Shaping a nanobody against a MazEF toxin

The starting design is a nanobody that sits with all three CDR loops on its target, the mRNA-degrading endonuclease toxin of a MazEF toxin-antitoxin module from Actinomycetes. Every structure and binding effect here is computed, with no experimental measurement behind it.

Target: MTKFARGQVWRADVPFNDEPAAGKYRPVVVIGISKFGNDEDGVLLVVPVTSFGDGGSPRNGDVVIDDHSQAGLKGRSWARARRLWGLSPRALDAQKGSTGTVSPEVMSAILTEVEKLF

Starting nanobody: QVQLVESGGGLVQPGRSLRLSCAASGYIDIYIRSAWYRQAPGKQRELVASIFVLGRTNYADSVKGRFTISRDNGKNTVYLQMNSLKPEDTAVYYCNVEPFDYWGQGTQVTVSS

Predicted complex (target, then binder):
Amino acid sequence: MTKFARGQVWRADVPFNDEPAAGKYRPVVVIGISKFGNDEDGVLLVVPVTSFGDGGSPRNGDVVIDDHSQAGLKGRSWARARRLWGLSPRALDAQKGSTGTVSPEVMSAILTEVEKLF
Amino acid sequence: QVQLVESGGGLVQPGRSLRLSCAASGYIDIYIRSAWYRQAPGKQRELVASIFVLGRTNYADSVKGRFTISRDNGKNTVYLQMNSLKPEDTAVYYCNVEPFDYWGQGTQVTVSS
Repeated sequence: MTKFARGQVWRADVPFNDEPAAGKYRPVVVIGISKFGNDEDGVLLVVPVTSFGDGGSPRNGDVVIDDHSQAGLKGRSWARARRLWGLSPRALDAQKGSTGTVSPEVMSAILTEVEKLF
Repeated sequence: QVQLVESGGGLVQPGRSLRLSCAASGYIDIYIRSAWYRQAPGKQRELVASIFVLGRTNYADSVKGRFTISRDNGKNTVYLQMNSLKPEDTAVYYCNVEPFDYWGQGTQVTVSS
């Protein structure tokens, strides 16, 4: 069984973030995965999450995560849908699991913005 | 690596129809954009049709009204229904999935009397 599911929030060492005040690990929302064989050989598709506490500011295409406690986030946050990135699932090995999930409404809004990239 | 496999190509007479299929050899959880491209000998590869995760579609002007892109819910299979085929539709047709940048090997479509 895959350990990752769409809508899950994980923390990752952040290749997408250009915000210098944030730490190494940032929340990311899982969009999906592609794999051949097992998850360790796959590509995990994510978008980064930011907040005022991380030194972030809103940008065009950001999606508000209103239900931040369900997502395992400390406060009001945004998914930066236009910073779509592929990660090795192994980039998340330092964690013991997902911190939470975003709502279906938030996930739909993320996908609306992501598809504009293509 | 996940590979896409196209099928359904062949030799047909003008005015006839073909249906192309594109299936993945592995697991793809989400297709943000699925597309069919074609390339005739000596020409650049061109976009034919695309379908996005939320259902929006786009078509090249040369195929509008004749071709339909679709996706099978639950099978992760992308189709191209090609009606009223013309000799200028002759090309190798390729399936593409984004953002993973997966491509198929192509399937030949030849429209000739």

Numbering runs sequentially along each chain, not by an antibody scheme. Binder CDR1 lies along the target strand from Ile31 to Ser34, with binder Tyr27 and Asp29 making backbone hydrogen bonds to target Lys35 and Ile33. CDR2 meets the target helix carrying Leu111 and Glu115, while CDR3 covers target Ser34, Leu45 and Phe118. All mutations are in the binder, and each variant is compared with the baseline, the best design so far.

What does Y27R/F100L do? It ranks far lower than the start. Binder Tyr27 originally rests on target Ile33 and Lys35, and binder Phe100 on target Ser34 and Leu45. The variant has no reliably modelled pose, so its contacts cannot explain the drop.

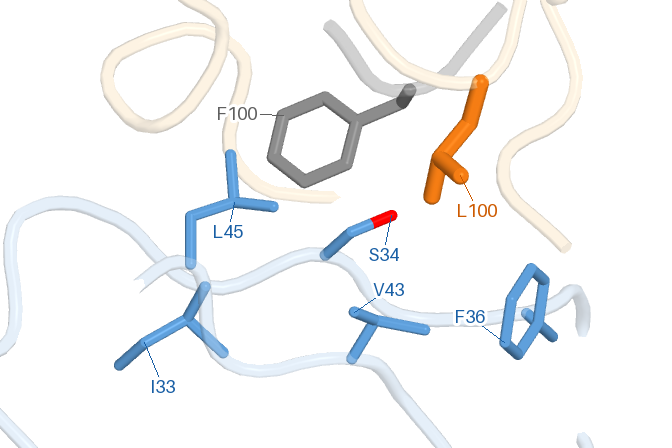
F100L is shown with target Ser34, Val43 and Leu45, with the old side chain gray, the new one orange and target residues blue. Here and below, any dashes link polar atoms that lie close in one sampled model; a bond that most other predictions lack is treated as absent in the text.

How does V53I/E98Q fare? It comes out ahead in the prediction and becomes the baseline. In CDR2, Ile53 only grazes target Leu111 and Glu115, as valine does, and in CDR3, Gln98 keeps glutamate's contact with target Phe118. A neutral amide may suit that nonpolar neighbour better, but the contacts give no clear explanation, and binder Arg56 even loses its salt bridge to target Glu115.

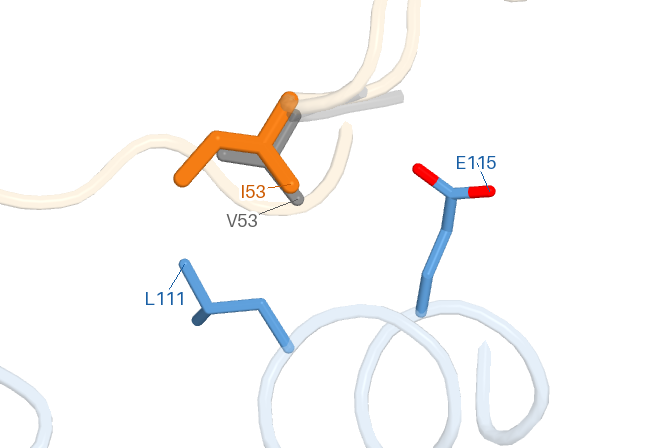
V53I is shown with target Leu111 and Glu115.

What about F52L/L54M in CDR2? Predicted binding is improved, and both mutations join the baseline. Binder Leu52 keeps target Glu115 but gives up Phe118. Binder Met54 trades target Thr112 for Leu111, retaining the packing and backbone hydrogen bond with Glu115. Flexible methionine may fit the helix well, though neither mutation is tested alone.

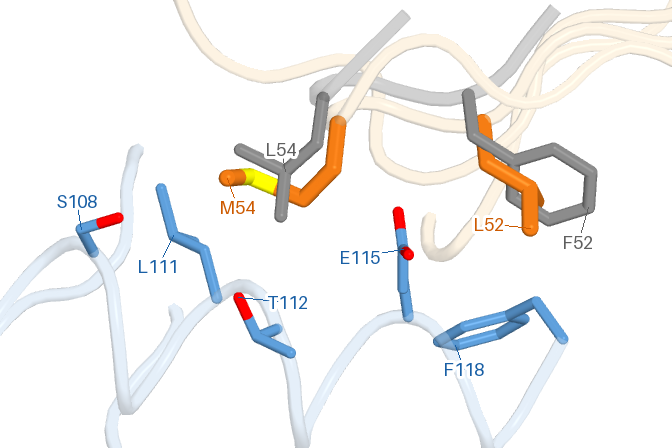
F52L and L54M are shown with target Leu111, Thr112, Glu115 and Phe118.

Where does D29T/M54K land? It ranks lower, so the baseline stays. Binder Thr29 keeps aspartate's hydrogen bonds but stops packing on target Gly32 and Ile33. Binder Lys54 adds hydrogen bonds to target Ser108 and Thr112. These may not repay the lost packing or the cost of drawing a charge out of water.

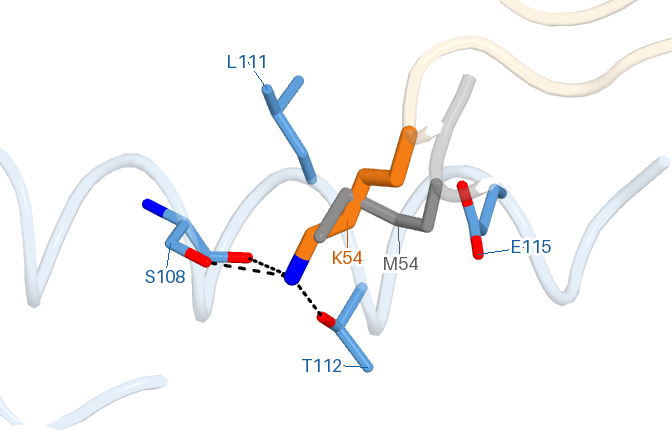
M54K is shown with target Ser108, Leu111, Thr112 and Glu115.

What follows from I30F/R33L in CDR1? The variant is predicted to bind much more weakly. Binder Ile30 touches target Arg6, Ile31 and Gly32, whereas phenylalanine keeps only Gly32. Binder Leu33 hardly reaches target Phe118, against which arginine packs. The ring may be too bulky beside the strand, and the leucine too short.

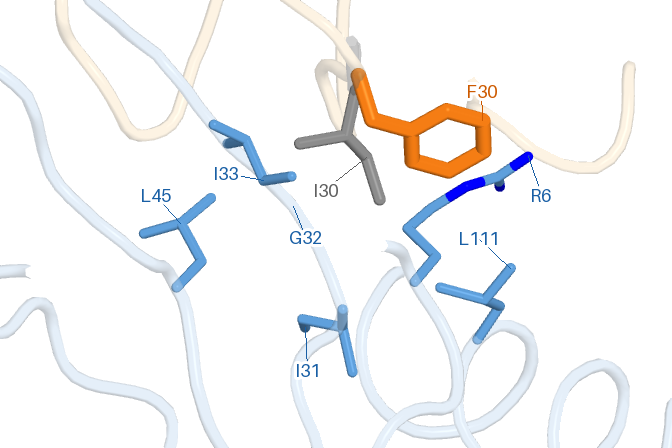
I30F is shown with target Arg6, Ile31 and Gly32.

How does D29R/P99I compare? It falls far behind in the prediction. In the baseline, binder Asp29 hydrogen-bonds to target Arg6 and Ile33, and binder Pro99 nestles against target Leu45, Leu84 and Phe118. Arginine could repel target Arg6, and losing proline could loosen CDR3, but without a dependable pose these remain guesses.

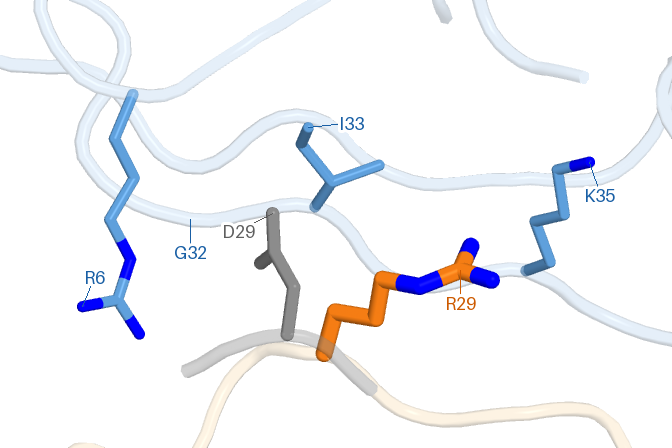
D29R is shown with target Arg6, Gly32, Ile33 and Lys35.

What happens with L52I/F100W? Predicted binding is sharply reduced. Binder Ile52 touches target Glu115 just as leucine does. Binder Trp100 adds target Gly32 and Leu45 to phenylalanine's Ile33, Ser34 and Val43. Meanwhile binder Tyr27 loses target Ile33 and binder Ile30 loses target Ile31, so the larger ring may be crowding CDR1.

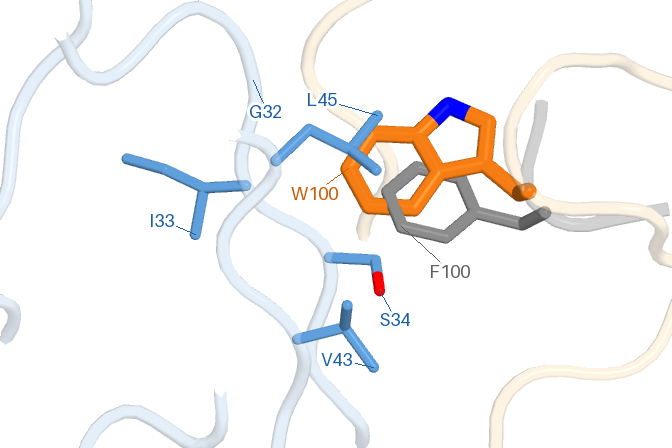
F100W is shown with target Gly32, Ile33, Ser34, Val43 and Leu45.

And I53S/M54F? This pair underperforms badly in silico. Binder Ile53 and Met54 both pack on target Leu111 in the baseline, and neither replacement does. Binder Phe54 also loses the backbone hydrogen bond to target Glu115. A small polar residue beside a rigid ring seems a poor match for this helix.

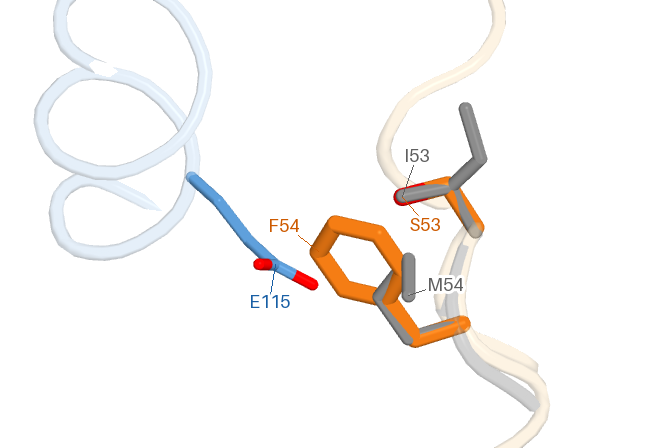
I53S and M54F are shown with target Glu115, the old binder laid onto the new pose.

What is the effect of I32V/L52E? It ranks far lower. Binder Val32 in CDR1 keeps target Val114 and Glu115 but, one carbon shorter than isoleucine, misses Phe118. Binder Glu52 puts a negative charge beside target Glu115, where leucine simply packs. Repulsion and lost nonpolar contact probably both contribute.

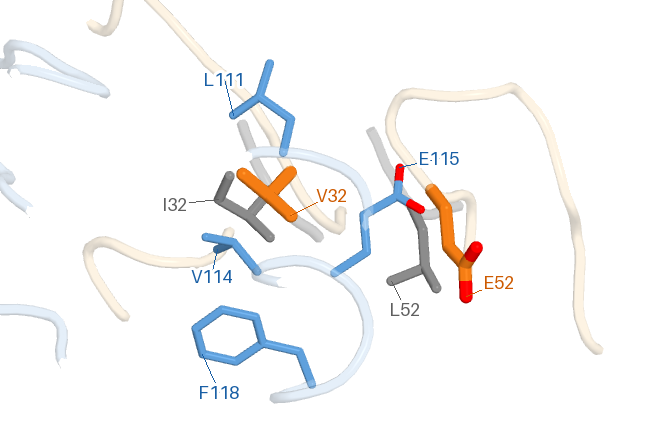
I32V and L52E are shown with target Val114, Glu115 and Phe118.

How does Y27K/D29Q perform? It is predicted to bind more weakly. Binder Lys27 still touches target Lys35, a like charge, but loses the backbone hydrogen bond there and the packing on target Ile33. Binder Gln29 keeps its backbone pairing with target Ile33 but loses the bond to Arg6. CDR1 appears less firmly attached to the strand.

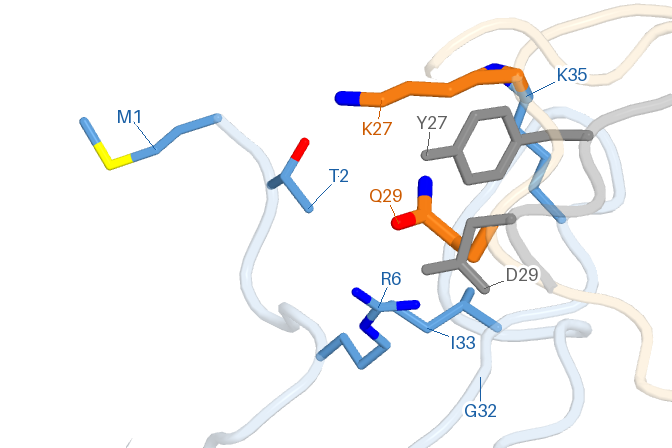
Y27K and D29Q are shown with target Arg6, Ile33 and Lys35.

What comes of I30Q/I32F? Predicted binding is greatly reduced. Polar binder Gln30 only brushes target Arg6, giving up isoleucine's packing along the strand. Binder Phe32 gains target Ile31 and Leu45 but loses Glu115. With binder Asp29 also losing its backbone bond to target Arg6, the loop seems unsettled.

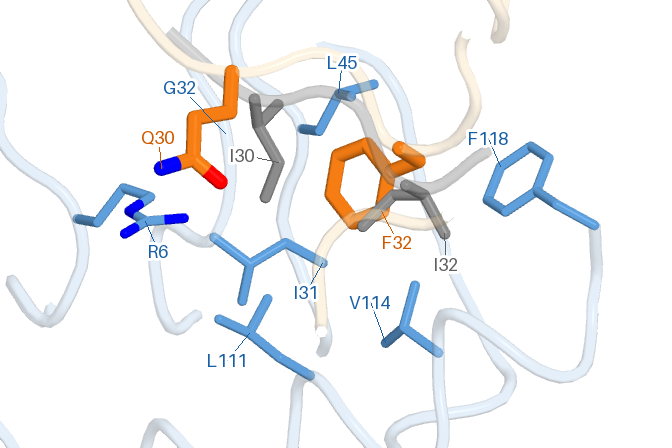
I30Q and I32F are shown with target Arg6, Ile31, Leu45, Val114 and Phe118.

Where does I28T/I32L rank? It comes out far behind in the prediction. Binder Thr28 packs on target Ser34, which isoleucine only skims. Binder Leu32 keeps target Val114 and Phe118 but loses Glu115, and binder Tyr27 and Ile30 shed strand contacts. Leucine matches isoleucine in size, so branching may matter, though Thr28 could share the blame.

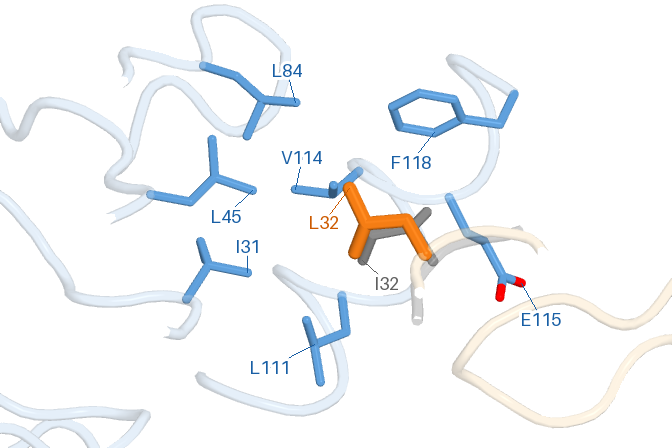
I32L is shown with target Val114, Glu115 and Phe118.

What does I30V/Y31I do? It outperforms the baseline in silico and replaces it. Binder Val30 gives up target Arg6, keeps target Ile31 and Gly32, and adds target Ile33 and Leu45. Binder Ile32 now reaches target Leu45 too. The smaller valine may let CDR1 settle closer. Binder position 31 makes no steady contact before or after, but could act through loop shape.

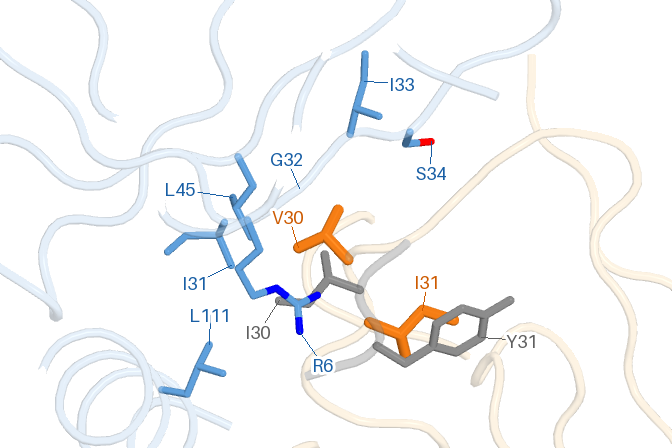
I30V and Y31I are shown with target Ile31, Gly32, Ile33 and Leu45.

How does I28L/F100I fare? Predicted binding is reduced. Binder Ile28 packs on target Ser34 in the baseline, while leucine makes only glancing contact. Binder Ile100 scarcely reaches target Val43, whereas phenylalanine covers both Ser34 and Val43. Both mutations seem to thin the packing around the strand.

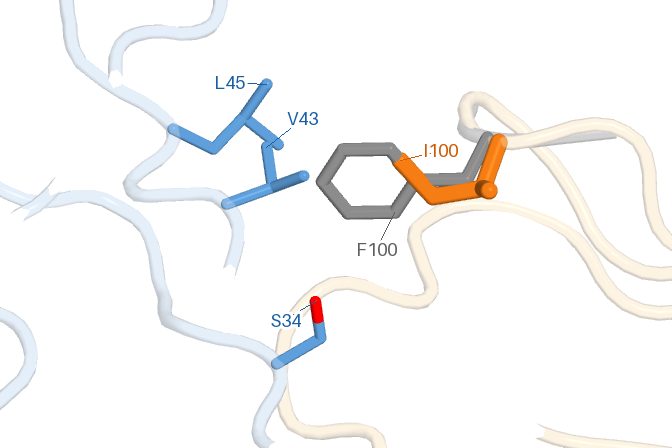
F100I is shown with target Ser34, Val43 and Leu45.

What about Y27K/F100I? It ranks far below the baseline. Binder Tyr27 spans target Met1, Thr2, Ile33 and Lys35, but lysine merely brushes Lys35 and loses the backbone bond. Binder Ile100 keeps only target Ser34. The previous variant shares F100I and falls less, suggesting that Y27K costs more than I28L.

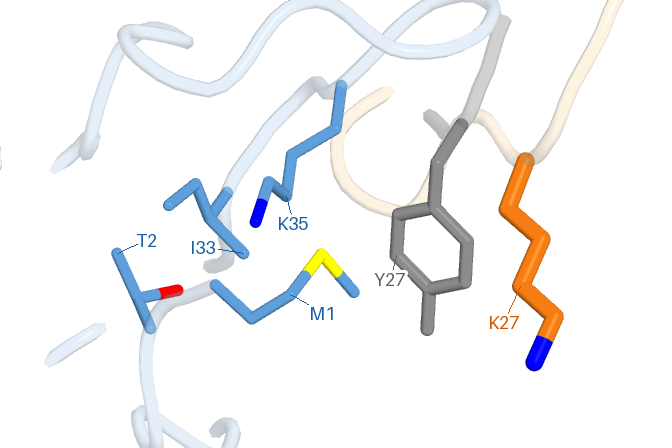
Y27K is shown with target Met1, Thr2, Ile33 and Lys35.

What results from V30F/Y102D? It is predicted to bind far more weakly. Relative to valine, binder Phe30 gains target Ser34 and Val43 but loses target Ile31. In CDR3, Asp102 loses tyrosine's hydrogen bond to target Ser34 and makes no lasting contact. CDR1 forms new backbone bonds while binder Tyr27 leaves target Met1 and Thr2, hinting that the ring shifts the loop.

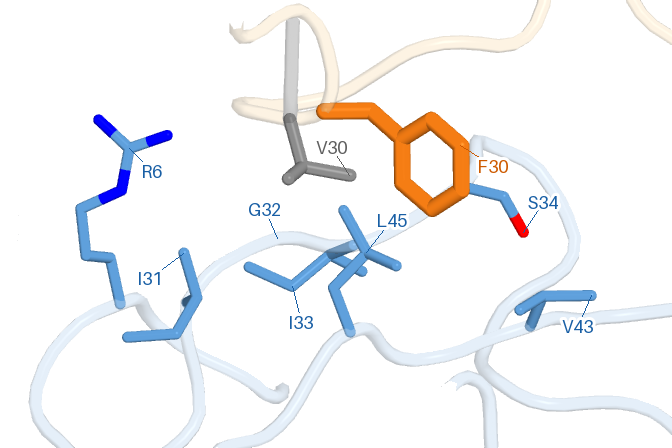
V30F is shown with target Ile31, Ser34, Val43 and Leu45.

The best design overall carries I30V/Y31I/F52L/V53I/L54M/E98Q. It ranks far higher than the start, with a confidently predicted interface.

Final nanobody: QVQLVESGGGLVQPGRSLRLSCAASGYIDVIIRSAWYRQAPGKQRELVASILIMGRTNYADSVKGRFTISRDNGKNTVYLQMNSLKPEDTAVYYCNVQPFDYWGQGTQVTVSS

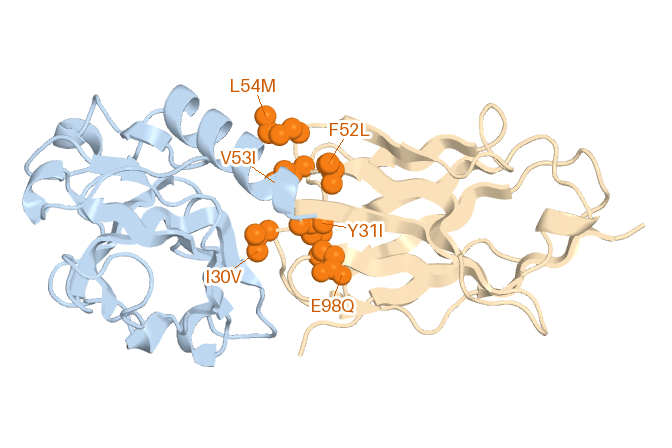
The final complex is shown with the target pale blue, the binder pale orange and side chains that differ from the start as orange spheres.

Because mutations come in pairs, preferences at single positions are inferences. Along the target strand, the predictions favor backbone pairing by binder Tyr27 and Asp29, with a small, branched, nonpolar residue such as valine at binder position 30. They favor isoleucine at binder position 32, bridging target Leu45, Val114, Glu115 and Phe118. Against the helix they favor aliphatic or flexible nonpolar side chains: binder Leu52, Ile53 and Met54. In CDR3 they favor neutral Gln98 and Pro99 beside target Phe118, with Phe100 and Tyr102 at target Ser34.

The predictions disfavor positive charge at binder positions 27 and 29, negative charge beside target Glu115, rings at binder positions 30, 32 and 54, and either tryptophan or an aliphatic residue at binder position 100. Snug packing that preserves the strand pairing appears to count for more than added bulk or extra hydrogen bonds.